Side-chain substitutions in a minibinder against a commelinid SCP domain

A histidine, set in a helix beside a loop rich in glycine and cysteine, marks the site studied on this SCP domain-containing protein from commelinids. All structures and binding outcomes described here were predicted by a computational model, not measured in experiments.

Target sequence: MRSANYASALVCAMALAMACTTLAQNSPQDFVDAHNSARAAVGVGPVSWDDNVAAYAQNYANQRIGDCQLVHSGGPYGENLFGGSSTEFTGIDAVNSWVDEKQYYDYDSNSCADGQVCGHYTQVVWQDSTAIGCARVQCDNGGIFIICNYNPAGNIVGERPY

Starting binder, 70 residues: MDEEFKKLFEEEKKEMEEVAGGKEEYVEYYMQQLKMLYKDNKGMLSNEELKELLKEEHKRLIEKYKKKLQ

In silico complex, binder last:
């Protein structure tokens, strides 16, 4: 039975395939799954990917390649932005960064701890926002620009996210 | 937060308070928008670039809420 090397090679190939899928953290499904994990944690329904919202997000991301500034597009959708100088930032990194603001958010008062921001998190878990579309581009300066748009827009003044 | 940005936010908040006319929820929303812009761009932009970006967004939000709240 000389198959030890054969079995080892097969296991290694499957491990590499699994590692490759985990490294591909920028797909539409990756964005959706990360949002829905955070939404499930607070009992709100899932979002789904919308090709029209995604086309909006991609078009705006393309416009920012030249300067990489995290400036809101001013359009009709809710919008979360993320960026950084590392070429390794992923869509999952962006969503995790937005969801990390939950630690500063107080649901009972619908408020954010002094000196902190919570508006990315509240948009992620905004119950009435049911469609998302996201994009990731590498900027001319090497940085990463990531955007998600939400339809209907969340973060309505004076309202709780759920 | 750097002292120059604290001073900038204090000045910009006062103008928004005048526009909001006592509607504190609009001041709170406004401040969250500027703080998010600050957080998003800190470390990617120079302090000078970030200050100019915050001033531009302040003007945009002020005009938006002057129109909305009249």
């Amino acid at each position: 039975m000389r198959s030890a090397n054969y079995a080892s090679a097969l296991v290694c190939a499957m491990a590499l395939a699994m590692a490759c899928t985990t490294l591909a953290q920028n797909s539409p499904q990756d964005f959706v799954d990360a949002h829905n994990s955070a939404r499930a944690a607070v009992g709100v329904g899932p979002v789904s990917w919308d090709d029209n919202v995604a086309a909006y997000a991609q078009n705006y991301a393309n416009q920012r390649i030249g300067d990489c500034q995290l400036v809101h597009s001013g359009g009709p959708y809710g919008e979360n932005l993320f960026g950084g100088s590392s070429t390794e930032f992923t869509g999952i990194d962006a969503v995790n960064s937005w969801v990390d603001e939950k630690q500063y958010y107080d649901y009972d008062s619908n408020s954010c701890a002094d000196g902190q921001v919570c508006g990315h998190y509240t948009q992620v878990v905004w119950q009435d926002s049911t469609a998302i579309g996201c994009a990731r581009v590498q900027c001319d300066n090497g940085g990463i620009f990531i955007i998600c748009n939400y339809n209907p827009a969340g973060n309505i003044v004076g309202e709780r996210p759920y | 937060m750097d002292e120059e940005f604290k001073k900038l936010f204090e000045e910009e908040k006062k103008e928004m308070e005048e526009v909001a006319g006592g509607k504190e929820e609009y001041v709170e929303y406004y401040m969250q928008q500027l703080k998010m812009l600050y957080k998003d761009n800190k470390g990617m932009l120079s302090n000078e670039e970030l200050k100019e970006l915050l001033k531009e967004e302040h003007k945009r939000l002020i005009e938006k809420y002057k129109k909305k709240l009249q």

In the starting model, the binder's second helix lay across the site. Its Glu25, Tyr26 and Tyr29 met target Val157, its Gln32, Met36 and Lys39 lay along the stretch from target Cys112 to His120, and its Asp40 and Asn41 met target Leu70. All substitutions were made in the binder, and each round was compared with the parent, the best design up to that point.

1. Q32A with M44T was expected to reduce affinity sharply, and the pair was discarded. Binder Gln32 had rested against target Cys112 and hydrogen-bonded to the backbone of Gln116 and Cys118, while binder Met44 had lain over target Cys68, Gly83 and Gly84. Alanine cannot form those side-chain bonds and threonine lacks methionine's reach, so either could explain why no reliable complex emerged.

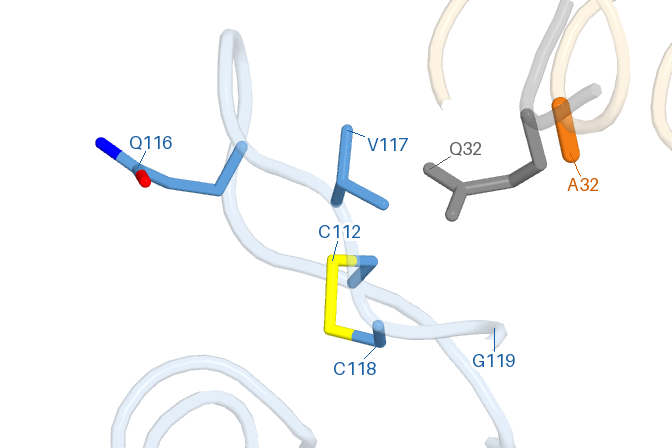
Q32A beside target Cys112 and Gln116 to Gly119, with the old side chain gray, the new one orange and target residues blue. In every panel, a dashed line is a polar contact in that particular model; some don't hold up in repeat predictions, and the text doesn't count them.

2. E28K with L53I gave a predicted gain and became the parent. In the binder's third helix, Leu53 had touched target Val71, and isoleucine reached Gln69 as well. Binder Glu28 had no stable partner, whereas lysine grazed target Asn110 and Ser111. A closer hydrophobic fit or the reversed charge may have helped, but the two were not separated.

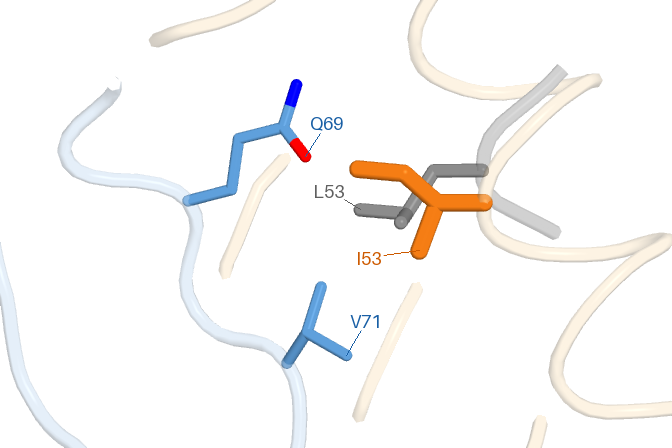
L53I with target Gln69 and Val71.

3. N41Q with I53L was strongly disfavored by the calculation and was dropped. The model could no longer place the binder with confidence. Since leucine at 53 had been compatible with the starting complex, suspicion fell on the loss of binder Asn41, which had nestled against target Leu70 and hydrogen-bonded to its backbone. Glutamine offers the same amide, but its extra carbon may misplace it.

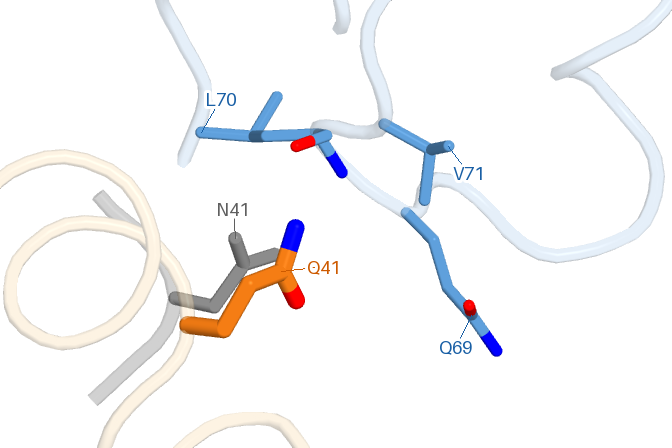
N41Q near target Gln69, Leu70 and Val71.

4. E25P with M36L brought a large predicted loss, so the parent stood. Binder Glu25 had leaned on target Val157, and binder Met36 on target Val117, Gly119 and His120. Proline can distort a helix, and branched leucine may not fit where flexible methionine did. Without a dependable model of the complex, neither explanation could be preferred.

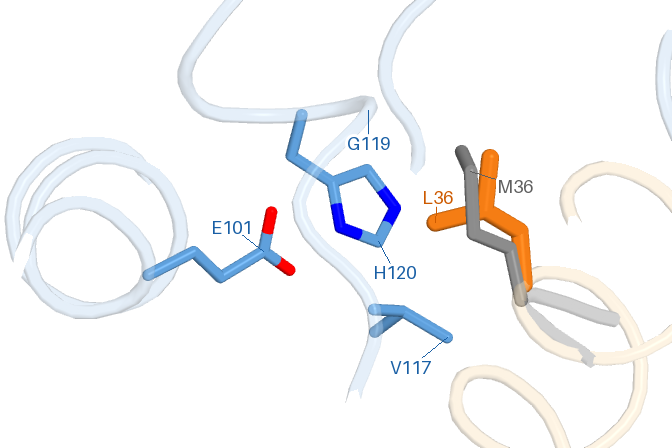
M36L among target Glu101, Val117, Gly119 and His120.

5. Q32E left predicted affinity essentially unchanged and was not adopted. Binder Gln32 had touched target Cys112 and bonded to the backbone of Gln116 and Cys118; glutamate instead touched Val117 and bonded to the backbone of Cys118 and Gly119. A carboxylate is well suited to accepting hydrogen bonds from backbone amides, and the exchange appeared to be an even one.

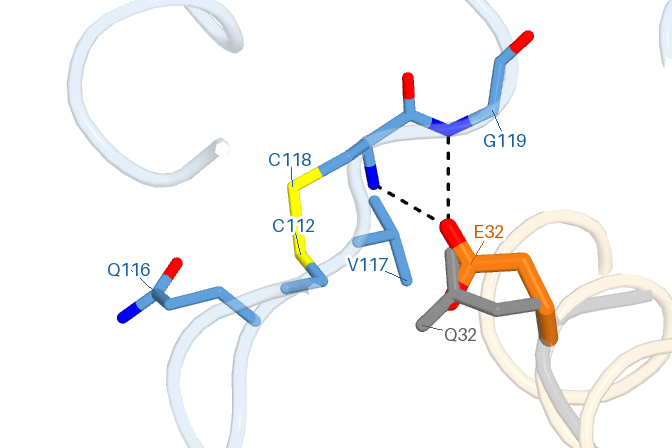
Q32E against target Cys112 and Gln116 to Gly119.

6. Y65D was expected to hurt binding and was set aside. Tyr65, in the binder's third helix, had only brushed target Val157, and aspartate made no lasting contact. Binder Gln32 also gained contact with target Val117 while losing its bond to Gln116. The aromatic ring may have supported the binder's own helices, which a short, charged side chain would do poorly.

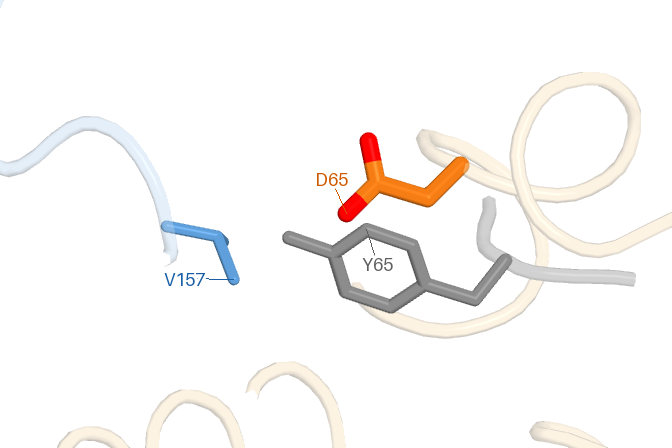
Y65D near target Val157.

7. For E25L with I53K, the calculation predicted a steep loss, and the parent was kept. Binder Glu25 had contacted target Val157, and binder Ile53 had covered target Gln69 and Val71. The variant had no trustworthy placement. Putting a charge against a valine was a plausible cause, although the leucine could not be cleared.

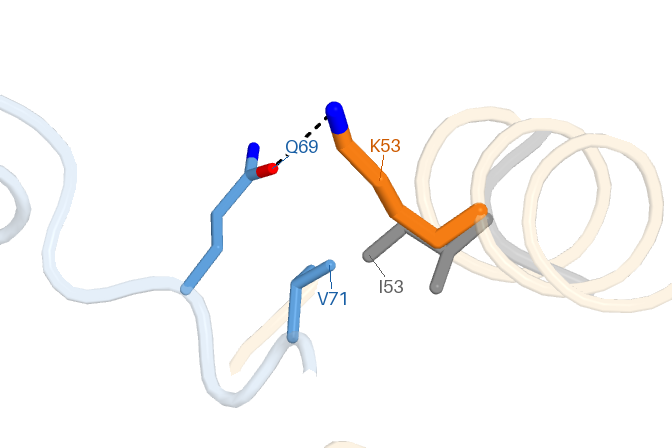
I53K beside target Gln69 and Val71.

8. K39N was neutral in the calculation and was not retained. Binder Lys39 had formed a salt bridge with target Glu101 and rested on Val117, whereas the shorter asparagine merely skimmed Val117. Binder Asp40 also lost its hydrogen bond to target His120. Neither polar interaction seemed to contribute much, perhaps because water competes well for such groups.

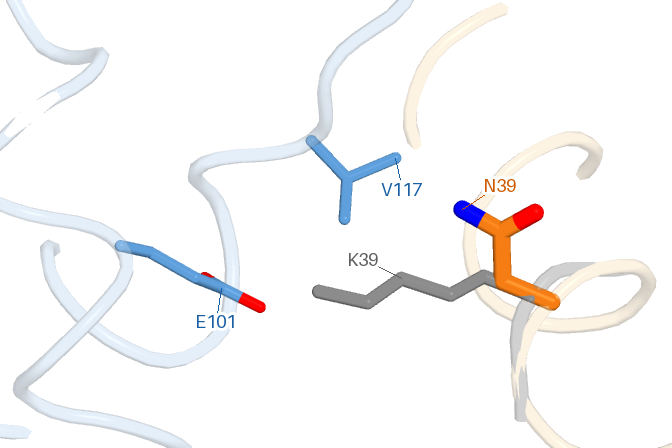
K39N with target Glu101 and Val117.

9. K35L was expected to enhance affinity and was carried forward. Binder Lys35 had scarcely reached target Val117, but leucine settled against Gly115, Gln116 and Val117. Elsewhere, binder Leu37 gained contact with target Val71, binder Lys39 bonded to the backbone of target Gly115, and binder Asp40 lost its bond to target His120. Covering the valine and its loop with a nonpolar side chain probably accounted for the benefit.

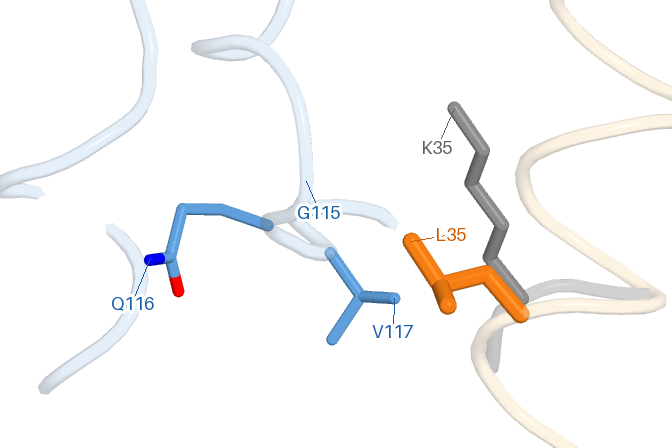
K35L against target Gly115, Gln116 and Val117.

10. D40K with M44I was predicted to weaken binding greatly and was rejected. Binder Asp40 had sat against target Leu70, and binder Met44 against target Cys68 and Gly84. No convincing complex remained. Lysine adds length and reverses the charge, while isoleucine adds bulk close to the backbone, and either might have prevented a close approach.

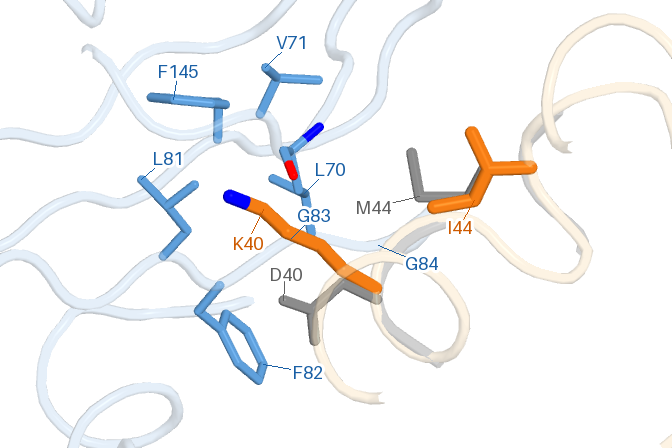
D40K and M44I laid onto the parent's pose, near target Leu70, Val71, Leu81 to Gly84 and Phe145.

11. Y26E with N41W was heavily disfavored by the calculation and went no further. It removed the ring of binder Tyr26 from target Val157 and the amide of binder Asn41 from the backbone of target Leu70, leaving the binder's position uncertain. Tryptophan was probably too large for asparagine's place, and glutamate is a poor partner for valine, but their effects were confounded.

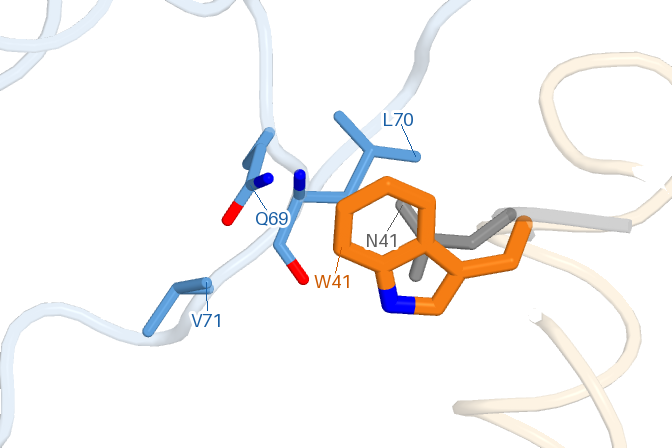
N41W near target Gln69, Leu70 and Val71.

12. Y26S with L37F produced a large predicted loss, and the parent remained. Binder Tyr26 had lain against target Val157, and binder Leu37 against target Val71. Serine would offer the first valine little cover, while phenylalanine might crowd the second. The variant gave no reliable structure with which to check either idea.

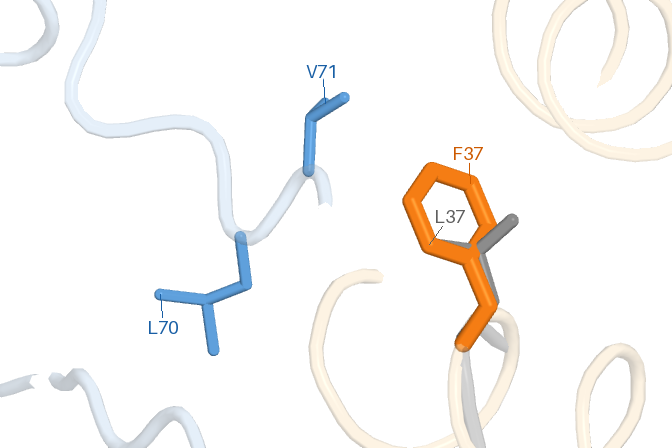
L37F beside target Leu70 and Val71.

13. Y29H with D40F was expected to reduce affinity severely and was discarded. Like the tyrosine before it, binder His29 touched target Val157, and it added a hydrogen bond to the backbone of Asn155. Binder Phe40 met target Val117 and His120, whereas aspartate had met Leu70. These plausible contacts did not explain the loss, though both this round and round 10 had enlarged position 40 and removed its negative charge.

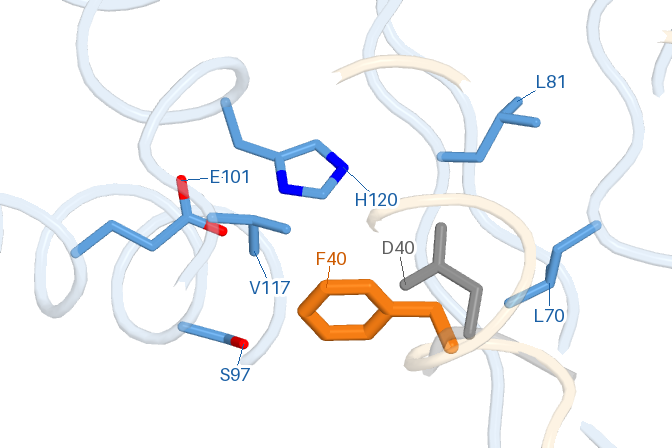
D40F among target Leu70, Leu81, Ser97, Glu101, Val117 and His120.

14. Y29L with Y65Q was expected to hurt binding badly and was not kept. Binder Leu29 preserved the contact with target Val157, but binder Gln65 lost tyrosine's light touch there. Binder Glu25 also parted from target Gly158, and binder Gln32 from target Cys112. Together with rounds 6 and 13, this suggested that the tyrosines helped to seat this end of the binder, although only position 65 had been changed alone.

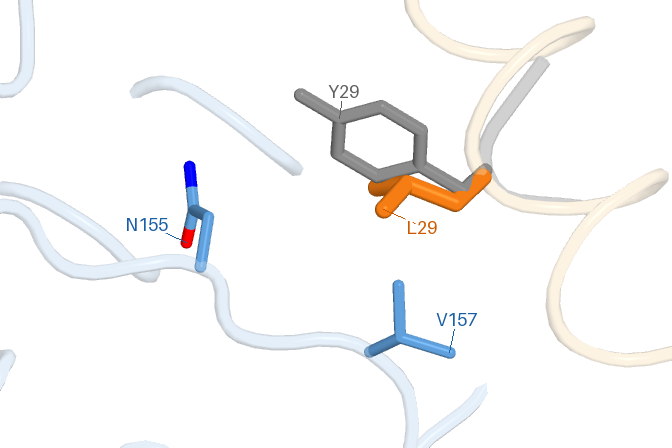
Y29L with target Asn155 and Val157.

15. Q32E with G43E was favored by the calculation and became the parent. As in round 5, binder Glu32 traded target Cys112 and Gln116 for contact with Val117 and bonds to the backbone of Cys118 and Gly119. Binder Glu25 lost touch with target Gly158, and position 43 had no stable target contact before or after. Replacing glycine may have steadied the binder's helix. However, G43E was never tried alone, and Q32E had been neutral only in an earlier parent, so the credit remained shared.

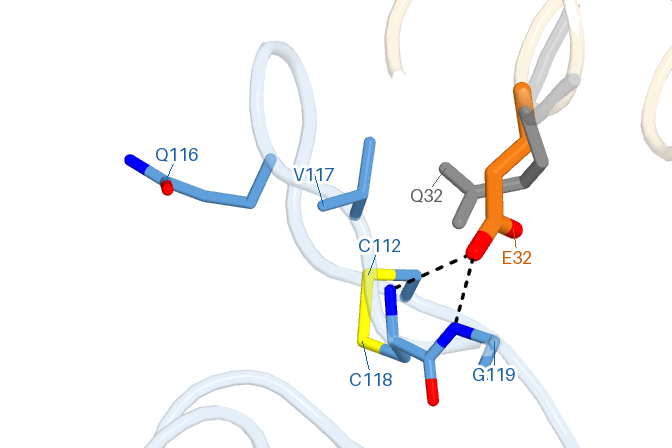
Q32E against target Cys112 and Gln116 to Gly119.

16. M44I gave a predicted loss and was dropped. Binder Met44 had extended to target Gly84 and Ser85, while isoleucine contacted Leu70 instead. A long, unbranched side chain seemed better able to reach the flat surface at the glycine. The loss was milder than in round 10, hinting that D40K had contributed there, although the parents differed.

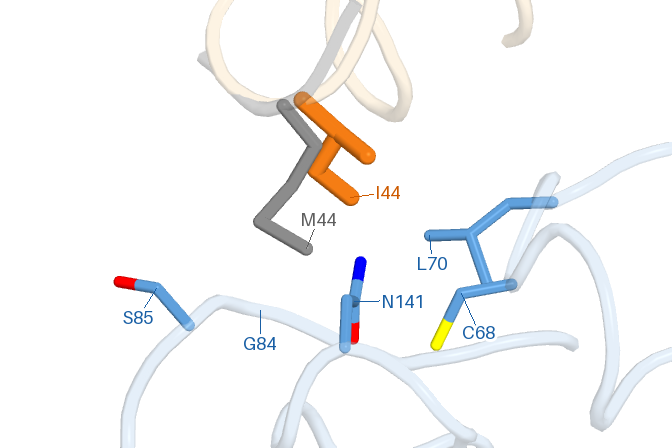
M44I among target Cys68, Leu70, Gly84, Ser85 and Asn141.

17. K39N with E56K made no appreciable difference to predicted affinity, and the parent was retained. Binder Asn39 gave up lysine's bond to the backbone of target Gly115 and only grazed Val117. Position 56, in the binder's third helix, stayed clear of the target with either charge. As in round 8, Lys39 appeared dispensable.

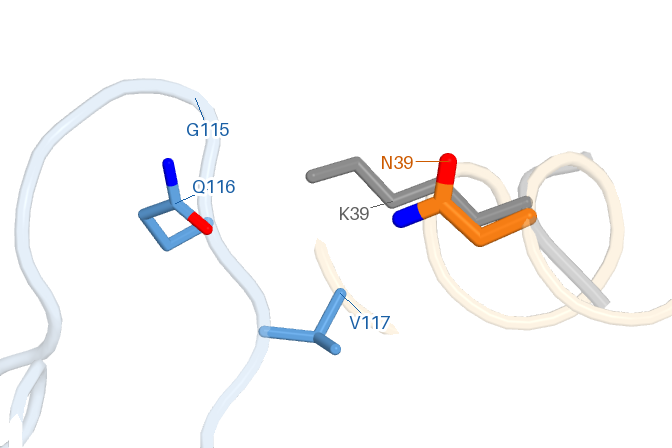
K39N near target Gly115, Gln116 and Val117.

18. E32P was expected to reduce affinity drastically and was rejected. Binder Glu32 had touched target Val117 and bonded to the backbone of Cys118 and Gly119; with proline, no credible complex was found. Proline cannot make those side-chain bonds and also disrupts helices, so the result probably reflected lost contacts, altered shape or both.

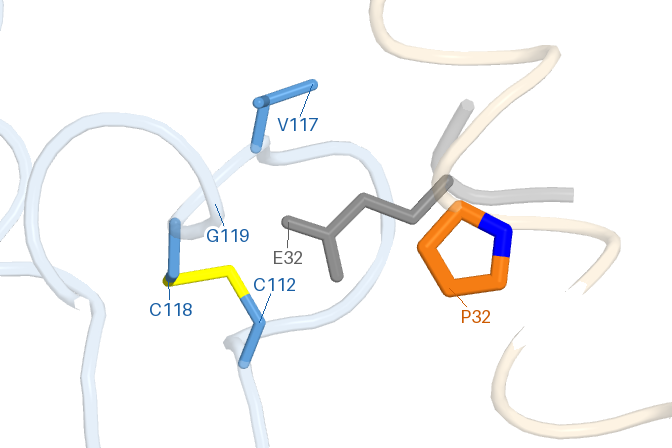
E32P beside target Cys112, Val117, Cys118 and Gly119.

19. K39Q with N41V led to a large predicted loss and was discarded. Binder Lys39 had bonded to the backbone of target Gly115, and binder Asn41 to that of target Leu70. The variant could not be placed reliably. Because position 39 had tolerated asparagine, the likelier cause was valine at 41, whose side chain cannot hydrogen-bond.

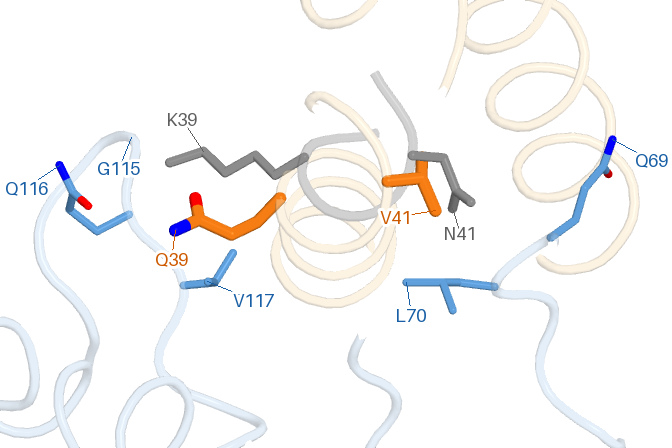
K39Q and N41V with target Gln69, Leu70, Gly115, Gln116 and Val117.

The best design overall came from round 15. It carried E28K, Q32E, K35L, G43E and L53I, had a confidently modelled interface, and was predicted to bind far better than the starting design.

Final binder: MDEEFKKLFEEEKKEMEEVAGGKEEYVKYYMEQLLMLYKDNKEMLSNEELKEILKEEHKRLIEKYKKKLQ

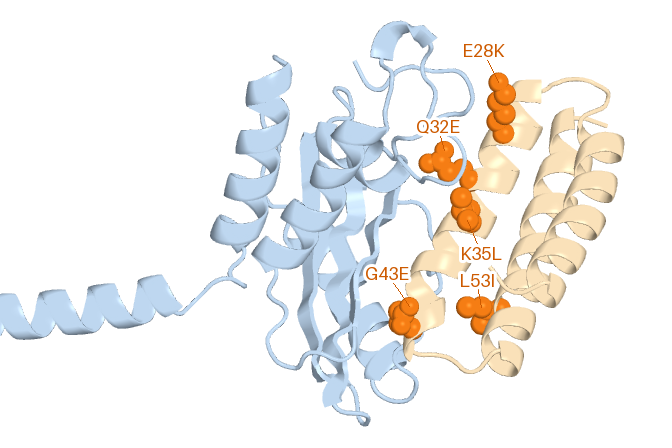
The final complex, with the target pale blue, the binder pale orange and side chains that differ from the start as orange spheres.

The predictions favored a helix that joined backbone hydrogen bonds to well-fitted nonpolar contacts. Along target Gly115 to His120, they favored glutamate or glutamine at binder position 32 and leucine at 35, the clearest single gain, with Met36 retained. Around target Gln69 to Val71, they favored binder Asn41 for the backbone bond, Asp40 beside it, and aliphatic Leu37 and Ile53. Flexible methionine at binder position 44 was preferred over target Gly84 and Ser85, as were binder tyrosines at 26, 29 and 65 near target Val157. The evidence for positions 26, 29, 36, 37, 40, 41 and 53 came only from paired substitutions and was correspondingly less certain.

Binder positions 39 and 56 appeared tolerant of the changes tried. The calculations argued against proline in the contact helix, isoleucine at 44, aspartate at 65 and, more tentatively, any replacement of Asn41, a larger side chain at 40 or a charge at 53.